Biochemist: Which surface of the target, a NIPSNAP family protein from Actinomycetes, does this nanobody cover?

Target: MLTELRTYRCAPGRREEWLTLFHEVVLPFMASRGMVVVASYIDETDPDVHVWLRRFDDEAHRAKVHEAVYQDPTWKNEIVPRTKGLVVRERIEVRRLVPTSGSPLR

Starting nanobody: QVQLVETGGGLVQPGGSLKLSCAASGSLFSLLSFGWYRQAPGKQRELVATMYGNYSTESEDSVKGRFTISRDNAKNTVYLQMNSLKPEDTAVYYCNAEEKFLGDEKYWGQGTQVTVSS

The predicted pose of the binder on its target:
């Protein structure tokens, strides 16, 4: 199991707009192509921060899911353009995680 | 499209230092996460150090405290400072970049050889 903890900083005042797009469009599309999104959170005090986790079986599985999602014309031509200006992309942080042997969530 | 070019490798004696550079060409350098990997003969490529976003760094336990990743956004360059080098650090070192938004694009350099030998 490979988990990515992804911390996004939205442009000021744009977090709710991003979350709407993410939950109504981005996440359902990714799920329809086999991506497993485990959780989605907002920071309790920072109004611009969205944190979410996605999970893969391994690097080979990650590559397969990435191709299925990101090479799809709907993703490239319809979804990606709608994301412009919502997230400050250079401020994104990603951590790659593996479960401990006793982790309740695998 | 991003192209990555590693430089700074070479032959060094045990206990020595090297600074590797990874020059990134193309637009949108600030939109990439960077890492350094290495591959010794007969071994799989392994992570050495990463810079997640602009601030988070992580190093493999075998190089912790000796290797430091950094970046210079004005020069579109990522560095690996390698100190207290040991023969087991001998490998080809690769720069890697991944687009930060969703991870939908990945780039690799051609590598630079580091040889630690007396």
């Amino acid at each position: 199991m490979l988990t990515e903890l992804r911390t996004y900083r939205c442009a000021p005042g744009r977090r709710e707009e991003w979350l709407t797009l993410f939950h109504e469009v981005v996440l359902p599309f990714m799920a329809s192509r086999g991506m497993v999104v485990v959780a989605s959170y907002i920071d309790e005090t920072d109004p611009d921060v969205h944190v979410w986790l996605r999970r893969f079986d391994d690097e080979a599985h990650r590559a397969k899911v990435h191709e299925a999602v990101y090479q799809d014309p709907t993703w490239k031509n319809e979804i990606v353009p709608r994301t412009k200006g919502l997230v400050v992309r250079e401020r994104i942080e990603v951590r790659r995680l593996v479960p401990t042997s006793g982790s309740p969530l695998r | 499209q991003v192209q990555l070019v590693e430089t700074g490798g070479g032959l060094v004696q045990p206990g020595g230092s090297l600074k590797l550079s990874c020059a990134a060409s193309g637009s949108l350098f600030s939109l990439l996460s960077f890492g350094w990997y290495r591959q010794a003969p007969g071994k799989q490529r392994e992570l050495v150090a990463t810079m997640y976003g602009n601030y988070s760094t992580e190093s493999e336990d075998s190089v912790k405290g000796r290797f430091t990743i950094s970046r210079d956004n004005a020069k579109n360059t990522v560095y690996l400072q390698m100190n207290s080098l040991k023969p087991e650090d001998t490998a080809v070192y690769y720069c890697n970049a991944e687009e930060k938004f969703l991870g939908d694009e990945k780039y690799w350099g051609q590598g630079t050889q580091v040889t630690v030998s007396s």

Structural biologist: An aromatic-rich pocket between helices and strands, and the charged surface beside it. The structures and binding effects here are a model's plausible guesses, not measurements. Numbering is sequential along each chain, not an antibody scheme.

Biochemist: In the binder's CDR2, Gly53 grazes target Ile92 and Glu93, while Thr57 has no lasting contact. Predict how Gly53 to Asp with Thr57 to Ile affects engagement.

Structural biologist: Probably stronger engagement, making this mutant the running best. Ile57 rests on target Arg96 and Asp53 also brushes Val94. Wider strand coverage may explain it.

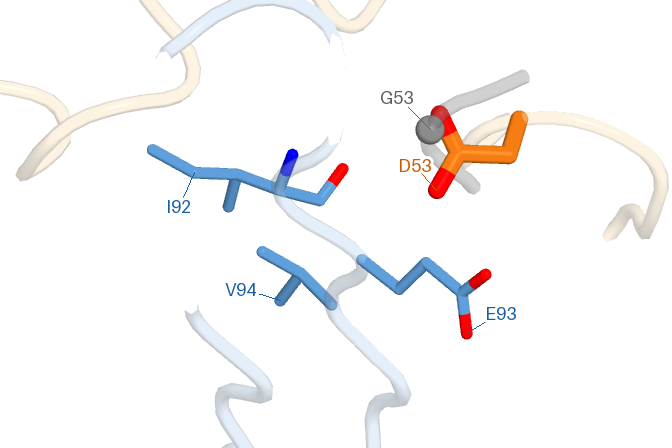
Gly53 to Asp beside target Ile92, Glu93 and Val94, with the old residue gray, the new orange and the target blue. Each close-up shows one of several predicted models, with close polar atoms joined by dashes; only those that persist from model to model count as bonds in the text.

Biochemist: Tyr52 touches target Val94 and Arg96; in CDR3, Leu102 touches target Trp52, Tyr70 and Trp75, and Asp104 touches Tyr70. Tighter or looser after Tyr52 to Asn, Leu102 to Asp and Asp104 to Gln?

Structural biologist: Neither, really, as predicted, so the running best stays. New hydrogen bonds to target Arg96, Trp75 and Gln71 may offset lost packing.

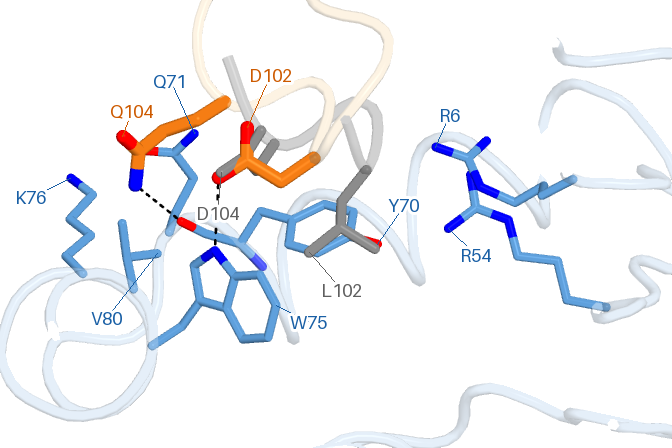
Leu102 to Asp and Asp104 to Gln near target Tyr70, Gln71 and Trp75.

Biochemist: Against those same aromatics, does Leu102 to Phe with Asp104 to Val help or hurt?

Structural biologist: It hurts predicted binding badly. No reliable pose emerges, so contacts cannot say which substitution is responsible.

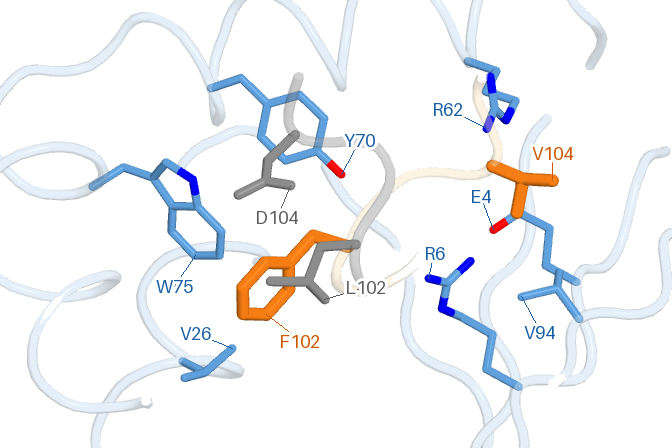
Leu102 to Phe and Asp104 to Val with target Val26, Tyr70 and Trp75.

Biochemist: Leu31 lies on target Arg89 and Glu90, and Lys106 on target His66, near Arg62. Would Leu31 to Ile with Lys106 to Arg make a stronger partner?

Structural biologist: No, a predicted equivalent, which is not kept. Ile31 has the same neighbors, and Arg106 still puts positive charge near target Arg62.

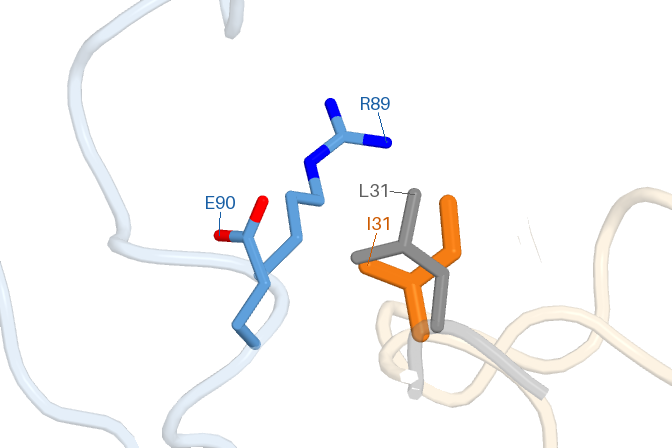
Leu31 to Ile beside target Arg89 and Glu90.

Biochemist: Phe101 nestles among target Tyr8, Trp18, Thr83, Val87, Arg89 and Ile92. Does Phe101 to Val undermine the running best?

Structural biologist: Yes, severely in the prediction, and the placement becomes uncertain. Valine is probably too small to fill the ring's space.

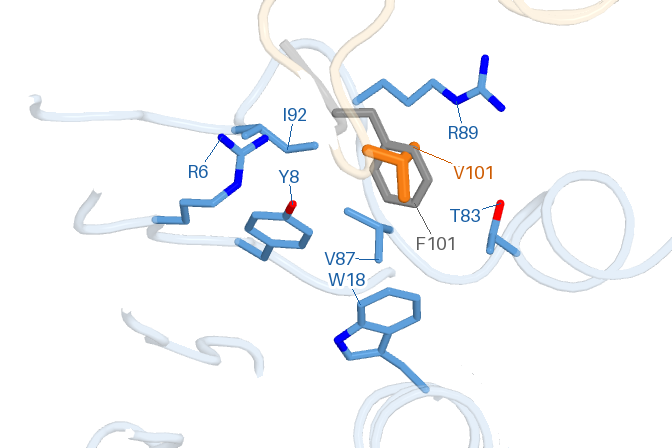
Phe101 to Val with target Tyr8, Trp18 and Ile92.

Biochemist: Predict the consequence of Leu31 to Gln, beside target Arg89 and Glu90, with Leu102 to Phe, beside target Trp52, Tyr70 and Trp75.

Structural biologist: Probably stronger engagement, and both carry forward. Gln31 keeps its neighbors, while Phe102 additionally reaches target Tyr8, Trp18, Phe22, Val26 and Met30. Fuller pocket packing is plausible, though Gln31 may contribute. This casts suspicion on Val104 in the earlier pairing.

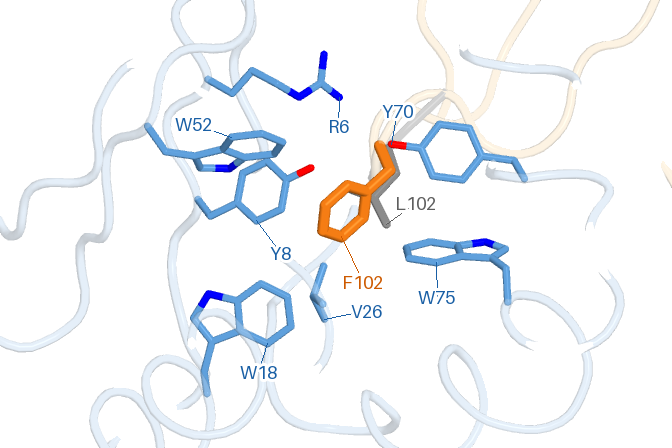
Leu102 to Phe among target Tyr8, Trp18, Val26 and Trp52.

Biochemist: Ile57 rests on target Arg96. Tighter or looser after Ile57 to Tyr?

Structural biologist: Tighter, as modelled, giving a new running best. Tyrosine retains the packing and hydrogen-bonds to that arginine's backbone, which probably helps.

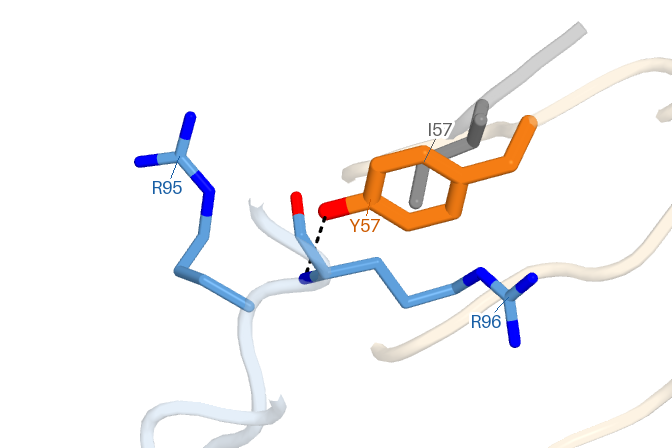
Ile57 to Tyr beside target Arg95 and Arg96.

Biochemist: Phe102 fills the pocket and Lys106 touches target His66. Does Phe102 to Met with Lys106 to Gln help or hurt?

Structural biologist: Neither, by prediction, so they are set aside. Met102 covers less of the pocket and Gln106 loses contact, but relieving repulsion from target Arg62 may compensate.

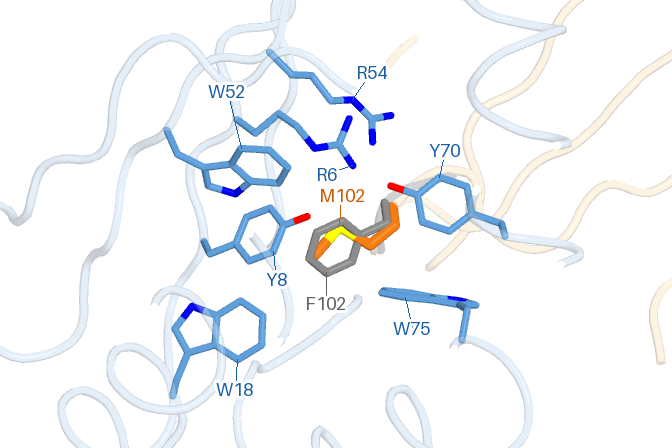
Phe102 to Met among target Trp18, Trp52, Tyr70 and Trp75.

Biochemist: Ser30 grazes target Glu90, and Gly103, next to the pocket-filling Phe102, skims target Arg6, Arg54, His66 and Tyr70. Do Ser30 to Gly, Phe102 to Arg and Gly103 to Arg give a stronger partner?

Structural biologist: No, a far weaker one is predicted, with no trustworthy pose. Bulky positive side chains probably suit neither the pocket nor its neighboring arginines.

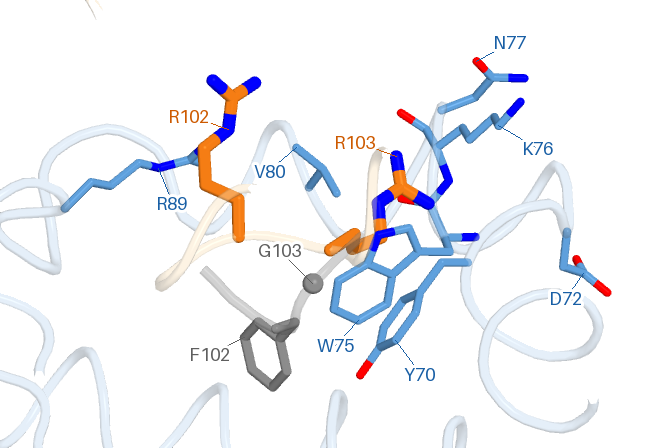
Phe102 to Arg and Gly103 to Arg, overlaid on the earlier pose, near target Tyr70, Asp72 and Trp75.

Biochemist: Ser30 still grazes target Glu90, Tyr55 lies on target Arg95, and Tyr57 bonds to target Arg96. Do Ser30 to Arg, Tyr55 to Gly and Tyr57 to Ile undermine that arrangement?

Structural biologist: No, predicted binding improves, and all carry forward. Arg30 only brushes Glu90, Gly55 loses contact and Ile57 keeps just the packing. However, binder Tyr52 now hydrogen-bonds to target Glu4 and Arg96, so perhaps CDR2 settles better.

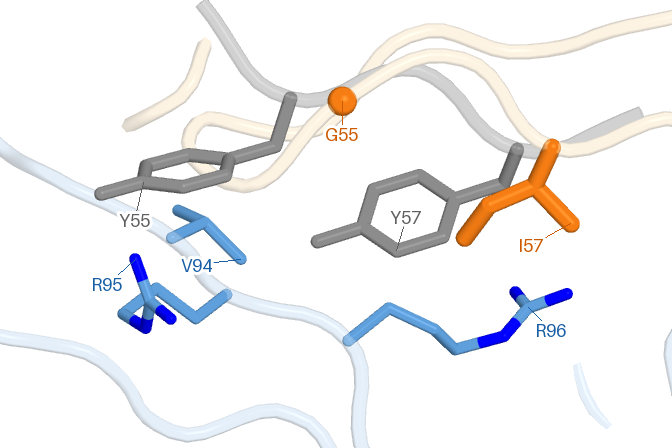
Tyr57 to Ile and Tyr55 to Gly beside target Val94, Arg95 and Arg96.

Biochemist: Alongside those Tyr52 bonds, Asn54 contacts target Arg95 and the Arg96 backbone. Predict the effect of Tyr52 to Glu with Asn54 to Asp.

Structural biologist: Probably much weaker engagement. The acids form salt bridges with target Arg96 and Arg95, but binder Asp53 loses its hold on target Val94. Charge pairing apparently cannot replace the ring and strand contacts.

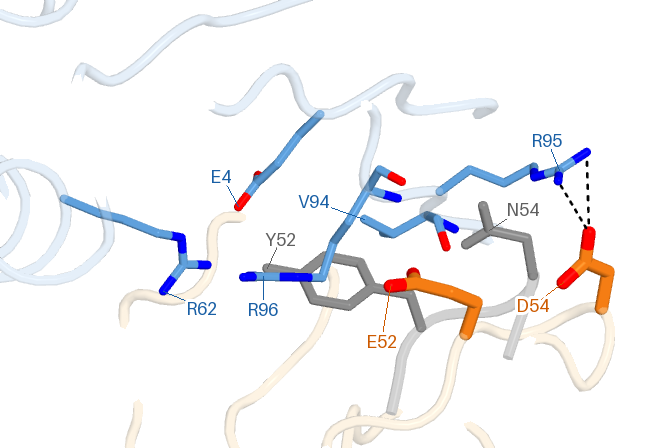
Tyr52 to Glu and Asn54 to Asp near target Glu4, Arg95 and Arg96.

Biochemist: Arg30 skims target Glu90, Tyr52 spans target Glu4 and Arg96, and Asp53 pairs with target Val94's backbone. Tighter or looser after Arg30 to Gln, Tyr52 to Glu and Asp53 to Val?

Structural biologist: Much looser, as computed, without a dependable pose. Disrupted strand contacts are a possible cause.

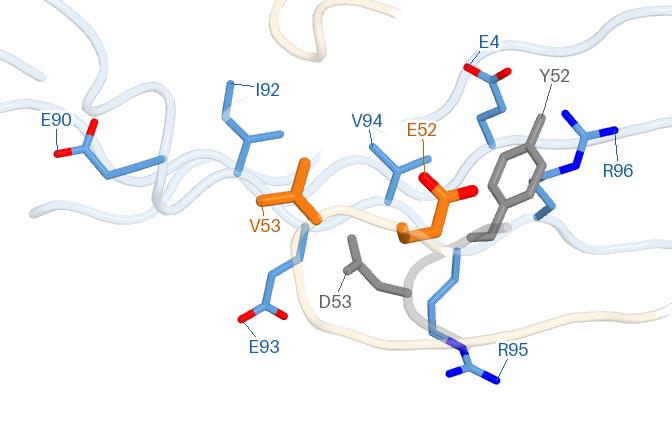
Tyr52 to Glu and Asp53 to Val with target Glu4, Val94 and Arg96.

Biochemist: With Asp53 on that strand and Phe102 in the pocket, does Asp53 to Ala plus Phe102 to Leu help or hurt?

Structural biologist: It hurts greatly in the model, leaving the placement unsure. Leucine is tolerated in earlier designs, so alanine, or weakening both sites together, may be responsible.

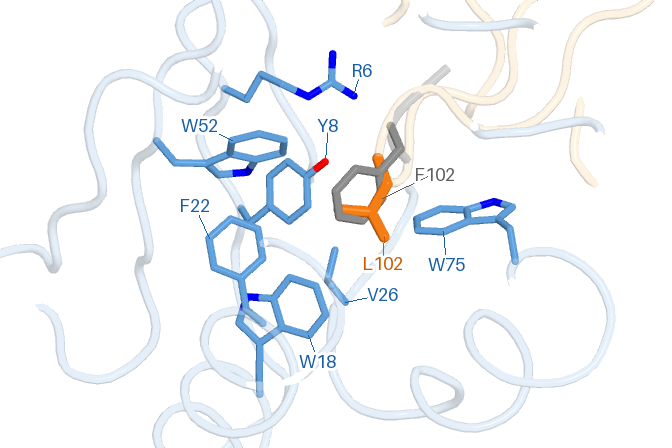
Phe102 to Leu with target Trp18, Phe22, Val26 and Trp52.

Biochemist: Asp53 touches target Glu93 and Val94, and Ile57 target Arg96. Would Asp53 to Tyr with Ile57 to His make a stronger partner?

Structural biologist: No, a much weaker one is expected. Neither new residue holds a contact, suggesting that CDR2 loosens from the strand.

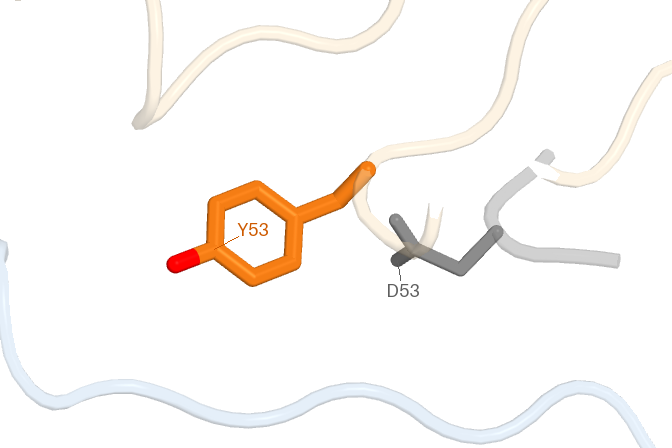
Asp53 to Tyr, with the old binder overlaid on the new pose and no target residue close enough to draw.

Biochemist: At those same contacts, do Asp53 to Asn and Ile57 to Lys undermine the running best?

Structural biologist: Yes, predicted binding falls sharply. Asn53 preserves the strand contacts, but Lys57 leaves target Arg96, perhaps through charge repulsion, and binder Tyr52 loses target Glu4.

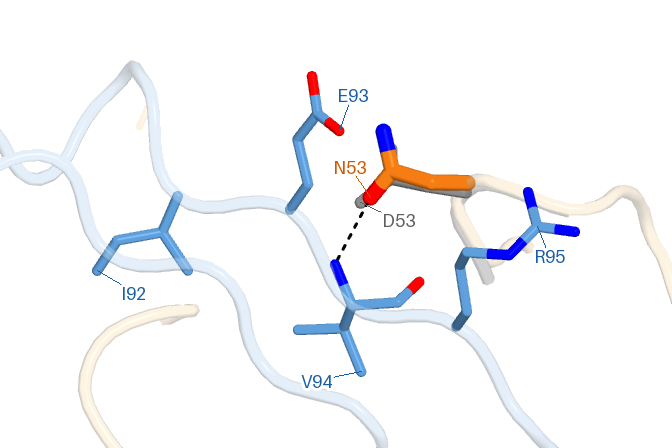
Asp53 to Asn beside target Glu93, Val94 and Arg95.

Biochemist: Asn54 holds target Arg95 and Arg96, while binder Ser59 grazes target Glu59. Predict the consequence of Asn54 to Tyr with Ser59 to Asn.

Structural biologist: Probably far weaker engagement. The binder shifts, with Tyr54 merely brushing target Lys84 and Asn59 out of contact. The ring may not fit where asparagine does.

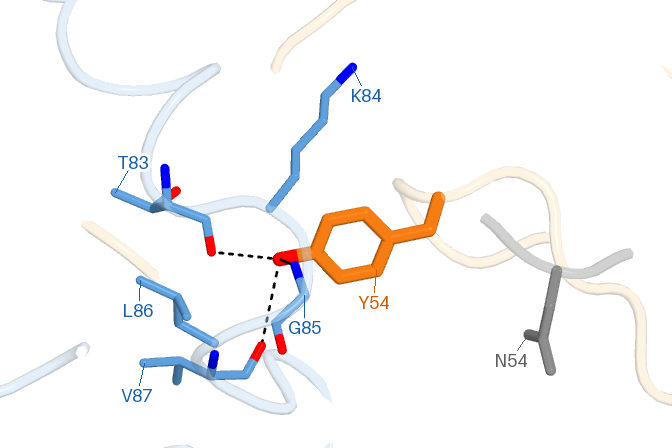
Asn54 to Tyr, with the old binder overlaid on the new pose, near target Thr83, Lys84 and Val87.

Biochemist: Lys100 hydrogen-bonds to target Arg6 and Ile92, and Phe102 occupies the pocket. Tighter or looser after Lys100 to Gln with Phe102 to Val?

Structural biologist: Far looser, by prediction, with no convincing pose. Valine probably underfills the pocket, though losing lysine may also matter.

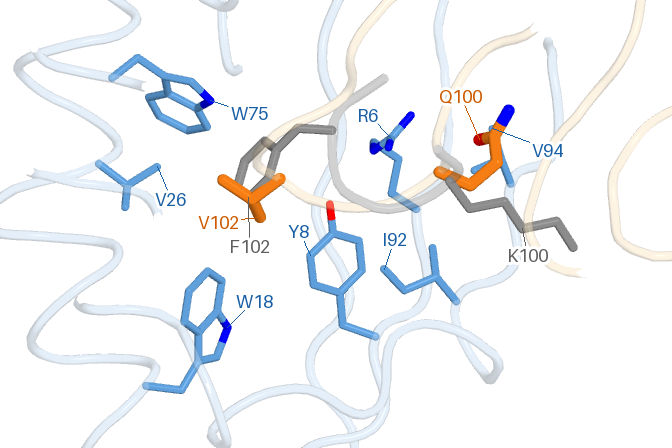
Phe102 to Val and Lys100 to Gln with target Arg6, Trp18 and Ile92.

Biochemist: Lys100 also lies along target Ile92, and Phe101 against target Tyr8, Trp18 and Thr83. Does Lys100 to Arg with Phe101 to Tyr help or hurt?

Structural biologist: It hurts modelled binding greatly. Local contacts survive, and Tyr101 even bonds to target Thr83's backbone, so they don't explain it. Binder Tyr52 does lose its bonds to target Glu4 and Arg96.

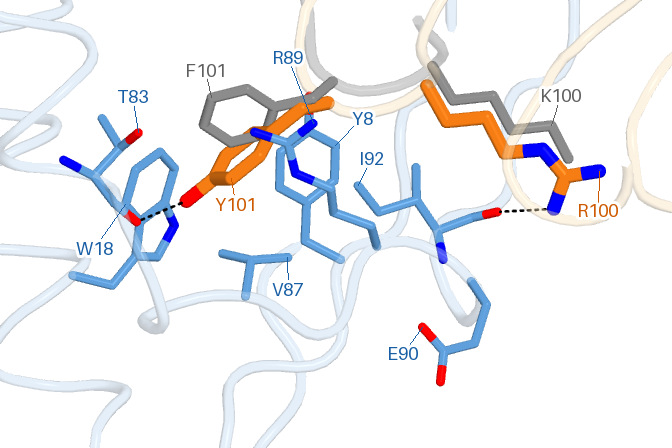
Phe101 to Tyr and Lys100 to Arg among target Tyr8, Trp18, Thr83 and Ile92.

Biochemist: Which design is best overall?

Structural biologist: The one carrying Ser30 to Arg, Leu31 to Gln, Gly53 to Asp, Tyr55 to Gly, Thr57 to Ile and Leu102 to Phe. It is predicted to bind far better than the start, with a confidently modelled interface.

Its sequence: QVQLVETGGGLVQPGGSLKLSCAASGSLFRQLSFGWYRQAPGKQRELVATMYDNGSIESEDSVKGRFTISRDNAKNTVYLQMNSLKPEDTAVYYCNAEEKFFGDEKYWGQGTQVTVSS

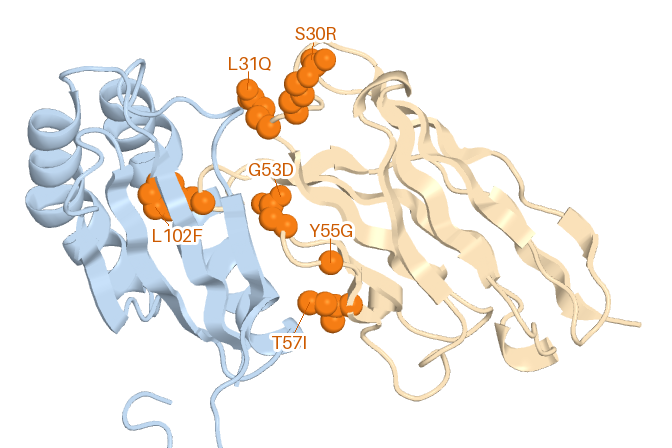
The final complex, with the target pale blue, the binder pale orange and changed side chains as orange spheres.

Biochemist: What does this target want from a binder?

Structural biologist: The predictions favor two anchors. In CDR3, they favor Phe101 and a large hydrophobic residue at 102, preferably phenylalanine, for the aromatic pocket, with Lys100, Gly103 and Asp104 retained around them. In CDR2, they favor Tyr52 bridging target Glu4 and Arg96, small polar Asp53 and Asn54 bonding to the strand's backbone, and isoleucine or tyrosine at 57 against target Arg96.

They disfavor shrinking Phe101. Judging from combined substitutions only, they also disfavor positive charge at binder positions 57, 102 and 103, bulky rings at 53 or 54, and salt bridges gained at the expense of strand pairing.